Engineer: Which surface of this DUF6883 domain-containing protein does the antibody Fv cover?

The target sequence is: MPIPDAERAVVDDAKVRDYLLNLGHPDGGSKAIWFHSLGYTRDDWHYLAADLLAIAMNCDGFDTETTRFGVKYKASGSVGRPNHYPGLVRTVWIVEDNDPPRLVTAYPDDKQ

The starting design is: VH: QITLKESGPTLVKPTQTLTLTCTVSGFDLSKKHMHWIRQPPGKALEWLGVILSNGDTDYNAAFMSRLTITKDNSKNQVVLTMNNMDPVDTATYYCARATRSSRGNVYWGQGTLVTVSS VL: DIQMTQSPSSLSASVGDRVTITCKASQDVEFDLAWYQQKPGKAPKLLIYDATMRHTGVPDRFSGSGYGTDFTFTISSLQPEDIATYFCQQMDDDNVTFGQGTKLEIK

Here is the predicted structure of the unmutated complex.
Amino acid sequence: MPIPDAERAVVDDAKVRDYLLNLGHPDGGSKAIWFHSLGYTRDDWHYLAADLLAIAMNCDGFDTETTRFGVKYKASGSVGRPNHYPGLVRTVWIVEDNDPPRLVTAYPDDKQ
Amino acid sequence: QITLKESGPTLVKPTQTLTLTCTVSGFDLSKKHMHWIRQPPGKALEWLGVILSNGDTDYNAAFMSRLTITKDNSKNQVVLTMNNMDPVDTATYYCARATRSSRGNVYWGQGTLVTVSS
Amino acid sequence: DIQMTQSPSSLSASVGDRVTITCKASQDVEFDLAWYQQKPGKAPKLLIYDATMRHTGVPDRFSGSGYGTDFTFTISSLQPEDIATYFCQQMDDDNVTFGQGTKLEIK
């Protein structure tokens, strides 16, 4: 069951290039190490962006948190580049103001 | 292109009702949430409440007994009404378009100072 | 209600210094935290969103980190134009709350 309105979902370039795949980010560096182990590189950041969007479109269910300001969706999916062992990732999406779902963050789903 | 501007009285006497208007441009008010926030001189910002795109409202519990937020989408206006003003309500009042977690969809008005004194 | 406790309340540093400011949330706010700069008489200016992301046009010397309840804002090399009050804001769950602010001065 895909995230509602998933075909409109947005993954910002900066989120992937400058945080999730940026080894030098104070907080994101450990995430970047993990995503690199799955074959992603900062130079080819768009492959990760596409794979994260695909989670919203193709996830097998999702958790919902409704607040006064909007809805938060949390969904997990498998990602990885060819010839790499895939990893399970948890994605967090926010829907506000009738806007498309926007990726807030992604991280290893250690509860696999 | 997106602008927000607060207007209304700058001086209010104790017990009177404050009415402030936020006039917006550059976006469709019917599709966005709008907040009112105030800042007493030299103090922290205080969230007052929100009017959602659909017109539903939520207020800070500390103010909800005296606070009403309304809007007119056709006039691009959001209106704050606050009853029974007291000198402790002296503050700069802001309207803002904000999201829970913004990549740049946070817009503030310039603010208007409201002084409550005899 | 979620309370934001910001530390320190004021800070004096020299140009070129690394400056660190913290916020602690009374409850888990995940990544729903922003950092603002405010100069006297001006509306707040967004610097960091989603706890870790620089807003468009914000210089590289500004950064944010953290998740859940403990958040850090850093200026890697203080510049004269960075004199301002800095504060965090959460917008998770049922309310919006702000840290009390950190007044930053150049010595």

Analyst: It covers several strands, with adjoining loops and a helical patch. HC marks the heavy chain and LC the light, unlabelled residues are the target's, and numbering runs sequentially along each chain. The HC meets the loops bearing Arg68, Phe69 and the acidic Glu96, Asp97 and Asp99. The LC sets carboxylates against Lys15, Lys72, Lys74 and Arg102, and also covers Tyr19, His25 and Thr105. All complexes here are models, and every outcome is a prediction drawn from them, not a measurement.

Engineer: What does the first trial, HC H33M in CDR-H1, do?

Analyst: Predicted binding is improved, and the swap is kept. HC His33 rests against Phe69 and hydrogen bonds to Asp97. Methionine lies against both and has a backbone hydrogen bond with Asp97. Its flexible, nonpolar side chain may fit better between the two loops.

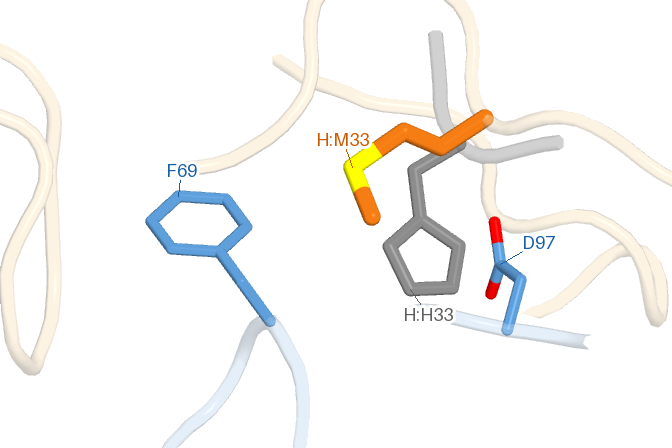
HC H33M beside Phe69 and Asp97, with the old side chain gray, the new one orange and target residues blue. Only one of the repeated predictions is pictured each time, with dashes for its possible hydrogen bonds; the text goes by what most predictions agree on, which may be fewer bonds.

Engineer: How about LC M91L with LC D92I, in CDR-L3?

Analyst: The pair scores below the best design so far and is dropped. Leucine does not hold the contact LC Met91 makes with Phe69, while isoleucine only grazes Thr67 and Lys72, giving up the salt bridge from LC Asp92 to Lys72. Either loss could be responsible.

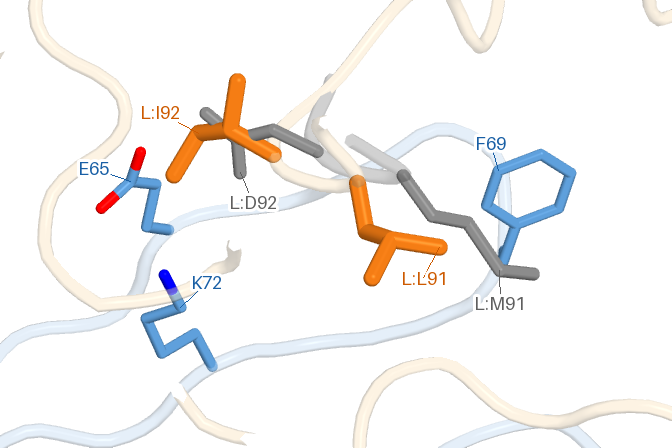
LC M91L and LC D92I with Glu65, Phe69 and Lys72.

Engineer: What happens with HC S102L in CDR-H3?

Analyst: Predicted affinity decreases, so serine stays. It brushes the target's Arg102, whereas leucine finds no lasting partner, although HC Arg100 gains contact with Phe69. A larger hydrophobic group with nothing to bury against may suit this loop poorly.

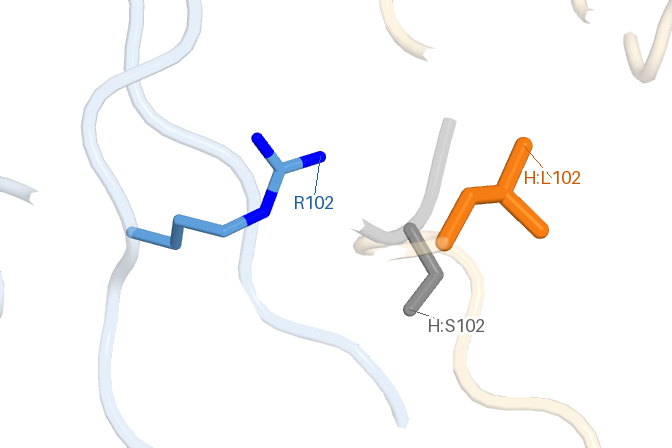
HC S102L with the target's Arg102.

Engineer: And HC S53R in CDR-H2 together with LC T52V in CDR-L2?

Analyst: Predicted affinity is higher, and both swaps carry forward. Arginine lies against Asp97, as serine does, and HC Met33 now reaches Glu96. Valine replaces threonine's hydroxyl with a methyl, losing Asp27 but keeping Tyr19 and His25, including the backbone hydrogen bond to His25. Positive charge plausibly suits the acidic loop, and a nonpolar group the two rings, but neither swap can be credited alone.

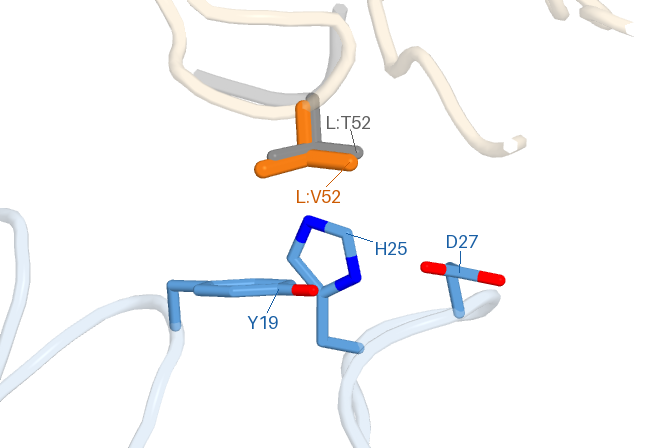
LC T52V with Tyr19, His25 and Asp27.

Engineer: How does the framework swap LC Y49E fare?

Analyst: Predicted binding is sharply reduced, and tyrosine remains. LC Tyr49 only skims Asp12, Lys15 and Arg102, and glutamate settles against nothing. Elsewhere, HC Arg100 loses its salt bridge to Glu96 and sits near the likewise positive Arg102. The tyrosine may matter mainly by supporting CDR-H3.

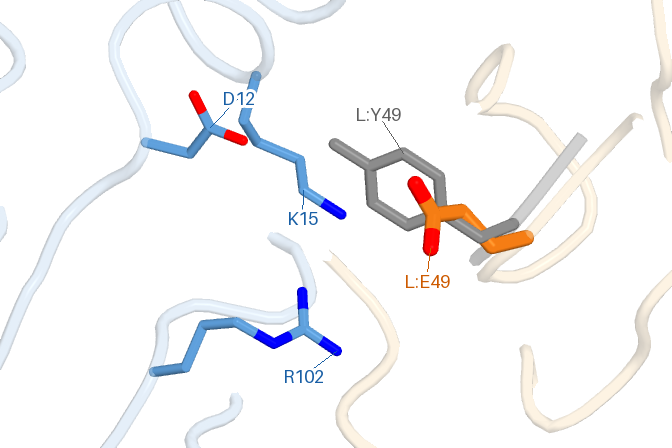
LC Y49E with Asp12, Lys15 and Arg102.

Engineer: What about LC M91L on its own?

Analyst: It is predicted to be damaging and is not kept. Leucine does touch Phe69 this time, but HC Trp47 loses that ring and HC Met33 loses Glu96. A branched side chain may disturb the fit around Phe69, so the earlier paired result need not come from LC D92I alone.

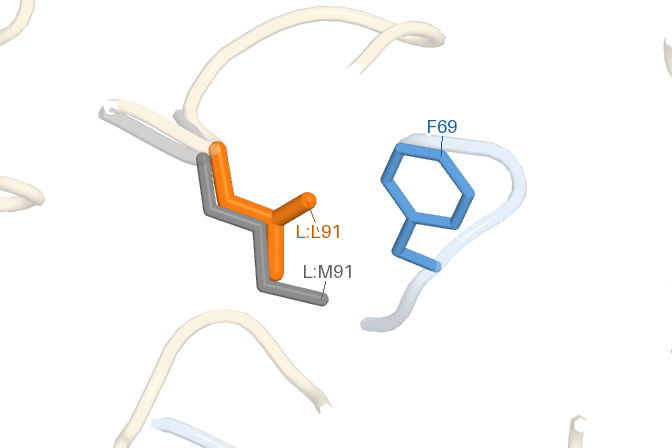
LC M91L with Phe69.

Engineer: What comes of HC S102R?

Analyst: Predicted affinity is much lower, so it is rejected. Serine's light touch on the target's Arg102 gives way to no stable contact. HC Met33 and HC Arg100 fit less closely against Glu96, and LC Asp94 loses a hydrogen bond to the Arg68 backbone. Taken with leucine, this suggests the position needs a small residue.

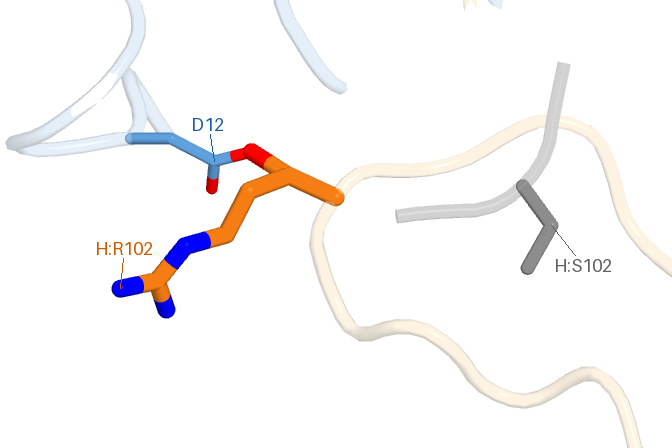
HC S102R with Asp12, the old binder overlaid on the new pose.

Engineer: And HC K31E in CDR-H1 with HC D58N in CDR-H2?

Analyst: Together they score far below the best design so far and are discarded. HC Lys31 grazes Asp97, while glutamate lies against Asn98. Asparagine stays on Arg68 and hydrogen bonds to its backbone, but lacks the salt bridge HC Asp58 makes there. The bridges from HC Arg100 to Glu96 and LC Glu30 to Lys72 also vanish. Lost charge pairing and a new acid beside an acidic loop are both plausible causes.

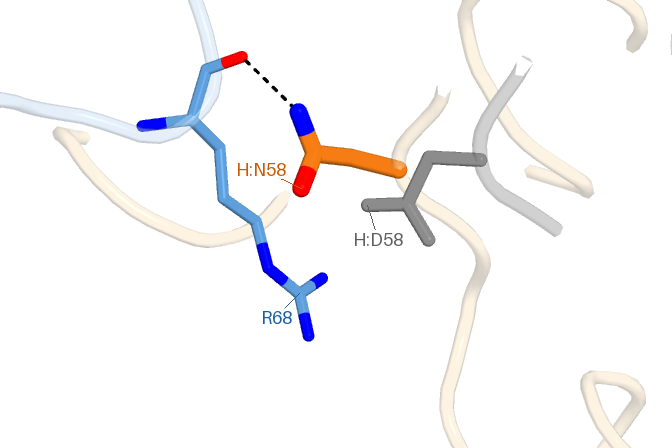
HC D58N with Arg68.

Engineer: What does LC F31Y in CDR-L1 do alongside LC M53W in CDR-L2?

Analyst: Predicted affinity decreases steeply, and the pair is dropped. Tyrosine keeps phenylalanine's contact with Thr105 and adds a hydrogen bond to the target's Lys31. Tryptophan retains methionine's contacts with Lys15 and Tyr19 but loses Ala14. Also gone are the LC Val52 backbone bond to His25, the LC Asp92 bridge to Lys72 and the HC His35 contact with Phe69. Extra bulk may shift the interface, though this trial cannot separate the swaps.

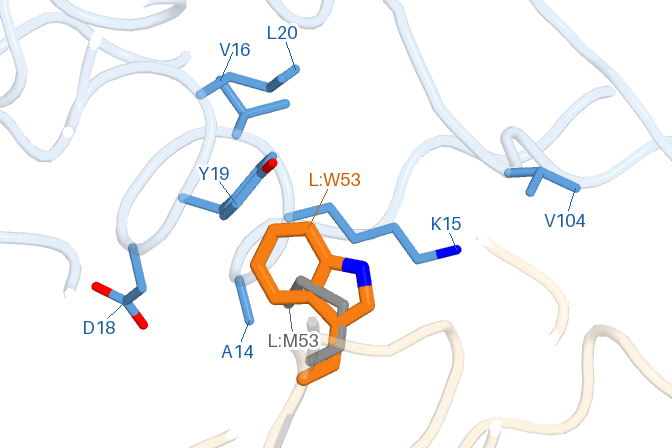
LC M53W with Ala14, Lys15, Tyr19 and their neighbours.

Engineer: How does HC M33L compare?

Analyst: Predicted binding is reduced, so methionine stays. HC Met33 spans Phe69, Glu96 and Asp97, while leucine touches only Asp97, without the backbone hydrogen bond. Reach seems to matter here, beyond simply being nonpolar.

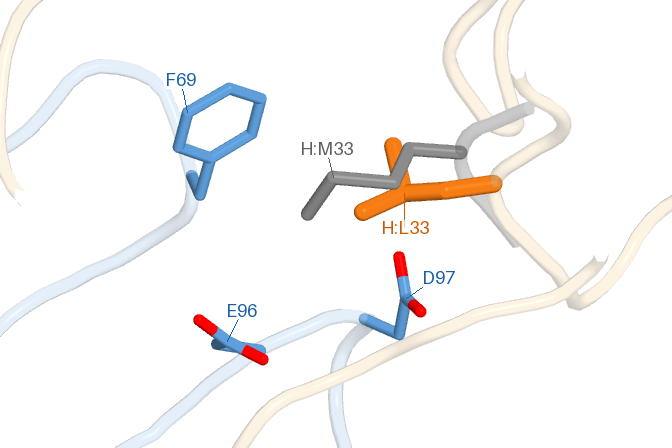
HC M33L with Phe69, Glu96 and Asp97.

Engineer: What about LC E30S in CDR-L1?

Analyst: That swap is predicted to be very damaging and is left out. LC Glu30 forms salt bridges with Lys72 and Lys74, whereas the short, neutral serine scarcely reaches Lys72. Pairing with these lysines apparently outweighs any repulsion from nearby Glu65.

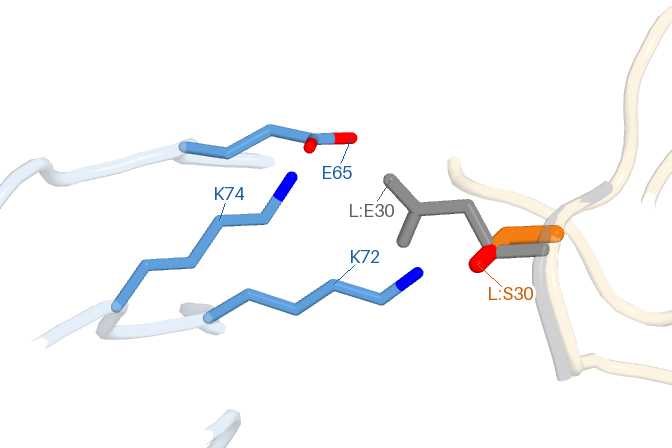
LC E30S with Glu65, Lys72 and Lys74.

Engineer: And LC F31H?

Analyst: It scores below the best design so far and is set aside. Both rings rest on Thr105, so local contacts do not explain the result. Across the interface, HC Lys32 loses Asp97 and its bridge to Asp99, and HC Met33 loses its backbone bond to Asp97, although HC Arg53 gains hydrogen bonding there. The smaller, more polar ring may seat the Fv differently.

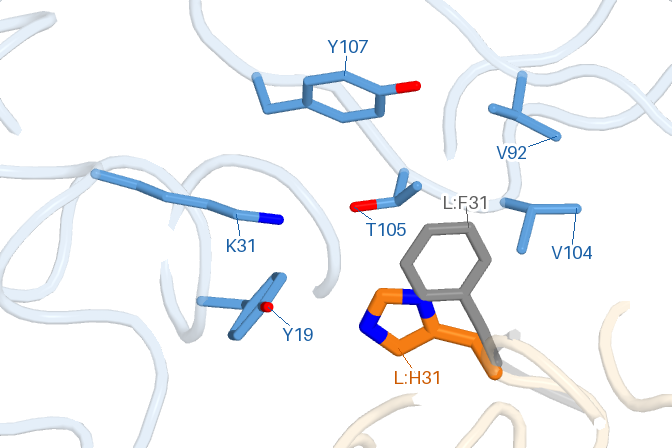
LC F31H with Val104, Thr105, Tyr107 and surrounding target residues.

Engineer: What follows from HC R100H in CDR-H3 plus LC D92L?

Analyst: Predicted affinity is far lower, and neither is kept. HC Arg100 lies along Ile94 and holds Glu96 through a salt bridge and a backbone hydrogen bond, while histidine sits by Asp99 and Pro100 instead. Leucine trades the LC Asp92 bridge to Lys72 for glancing contacts. Each swap removes a charge pair, and new bridges from HC Arg53 to Asp97 and HC Arg103 to Glu96 do not appear to compensate.

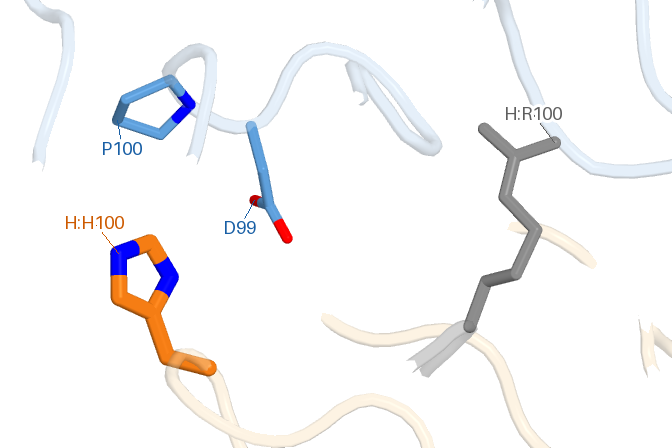
HC R100H with Asp99 and Pro100, the old binder overlaid on the new pose.

Engineer: How does LC F31Y do by itself?

Analyst: Predicted affinity increases, making this the best design so far. Tyrosine rests on Thr105 as phenylalanine does, and LC Ser63 gains contact with Pro26. The hydroxyl shows no hydrogen bond to the target here, so the reason is unclear. The result does suggest that LC M53W, alone or in combination, is the trouble in the earlier pair.

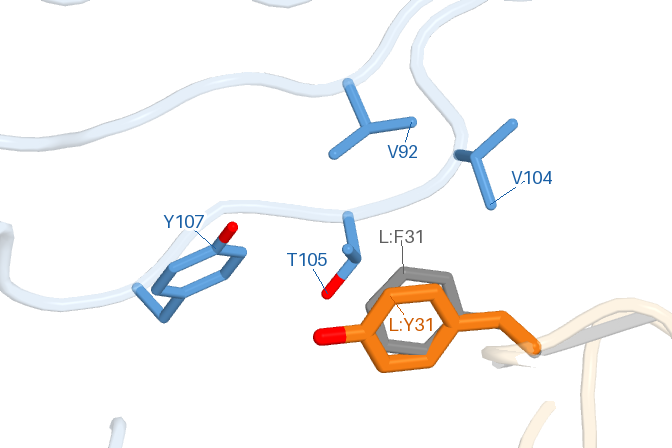
LC F31Y with Val92, Val104, Thr105 and Tyr107.

Engineer: What is the effect of LC D50Y in CDR-L2?

Analyst: Predicted binding is greatly reduced, so aspartate stays. LC Asp50 bridges Lys15 and Arg102. With tyrosine, the Fv adopts a different pose, and the ring meets Ile33, Trp34 and Ser37. The small acid probably helps fix the binder's orientation.

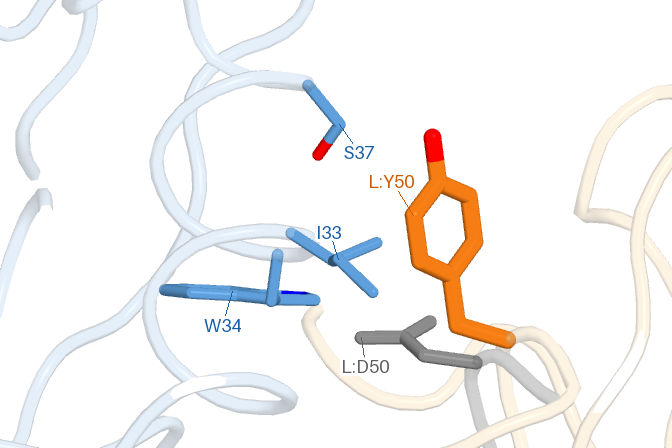
LC D50Y with Ile33, Trp34 and Ser37, the old binder overlaid on the new pose.

Engineer: And LC Y31N combined with the CDR-L3 swap LC D94I?

Analyst: The combination scores far below the best design so far and is dropped. Asparagine only skims Lys72, Val104 and Thr105, where tyrosine sits against Thr105. Isoleucine gains a backbone hydrogen bond to Arg68, which LC Asp94 hardly touches. Losing the ring is one candidate cause and losing the charge is another.

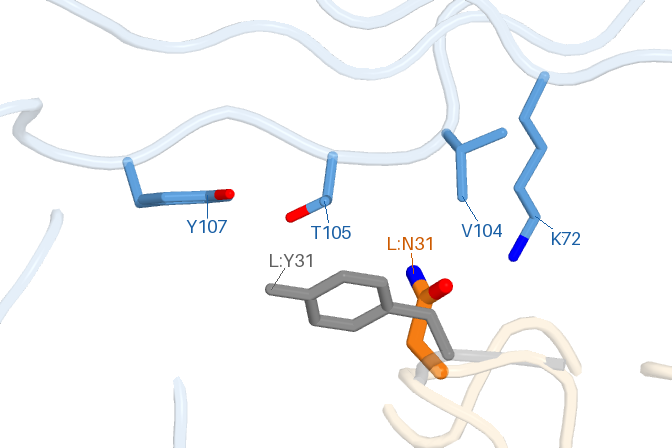
LC Y31N with Lys72, Val104, Thr105 and Tyr107.

Engineer: What about LC D94W?

Analyst: It is predicted to be severely damaging, and aspartate remains. Tryptophan turns a faint touch on Arg68 into close contact with a backbone hydrogen bond, so the contacts do not account for the outcome. Both replacements at this position remove a negative charge near Arg68, which may matter even without a salt bridge.

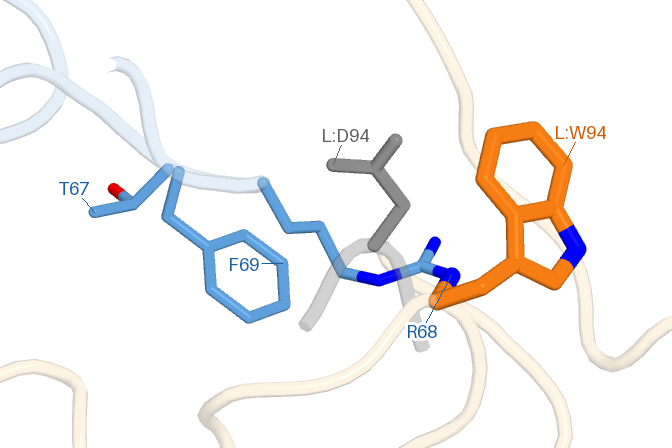
LC D94W with Thr67, Arg68 and Phe69.

Engineer: Which design is best overall?

Analyst: The one carrying HC H33M, HC S53R, LC F31Y and LC T52V. Its predicted binding is greatly improved over the start, and its interface is modelled with confidence.

Its sequence is: VH: QITLKESGPTLVKPTQTLTLTCTVSGFDLSKKMMHWIRQPPGKALEWLGVILRNGDTDYNAAFMSRLTITKDNSKNQVVLTMNNMDPVDTATYYCARATRSSRGNVYWGQGTLVTVSS VL: DIQMTQSPSSLSASVGDRVTITCKASQDVEYDLAWYQQKPGKAPKLLIYDAVMRHTGVPDRFSGSGYGTDFTFTISSLQPEDIATYFCQQMDDDNVTFGQGTKLEIK

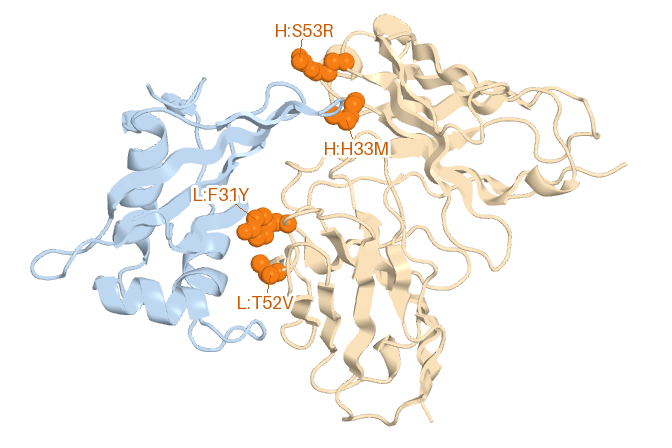
The final complex, with the target pale blue, the binder pale orange and side chains that differ from the start as orange spheres.

Engineer: So what does this target want from a binder?

Analyst: The predictions favor matching its charges. The clearest cases are LC Glu30 against Lys72 and Lys74, and LC Asp50 against Lys15 and Arg102. HC Arg100 at Glu96, HC Arg53 by Asp97 and HC Asp58 by Arg68 fit the pattern, though their evidence comes from paired swaps.

They also favor long, flexible side chains around Phe69, where HC Met33 and LC Met91 each score above leucine, and a large aromatic ring on Thr105, with LC Tyr31 ahead of phenylalanine and histidine. Nonpolar LC Val52 and LC Met53 cover Tyr19, although neither position is varied alone.

The predictions argue against enlarging HC Ser102, putting an acid in place of LC Tyr49, making LC Asp94 hydrophobic and, less certainly, adding bulk at LC Met53. The first three hardly touch the target, so a faint contact is no sign that a position is free to change.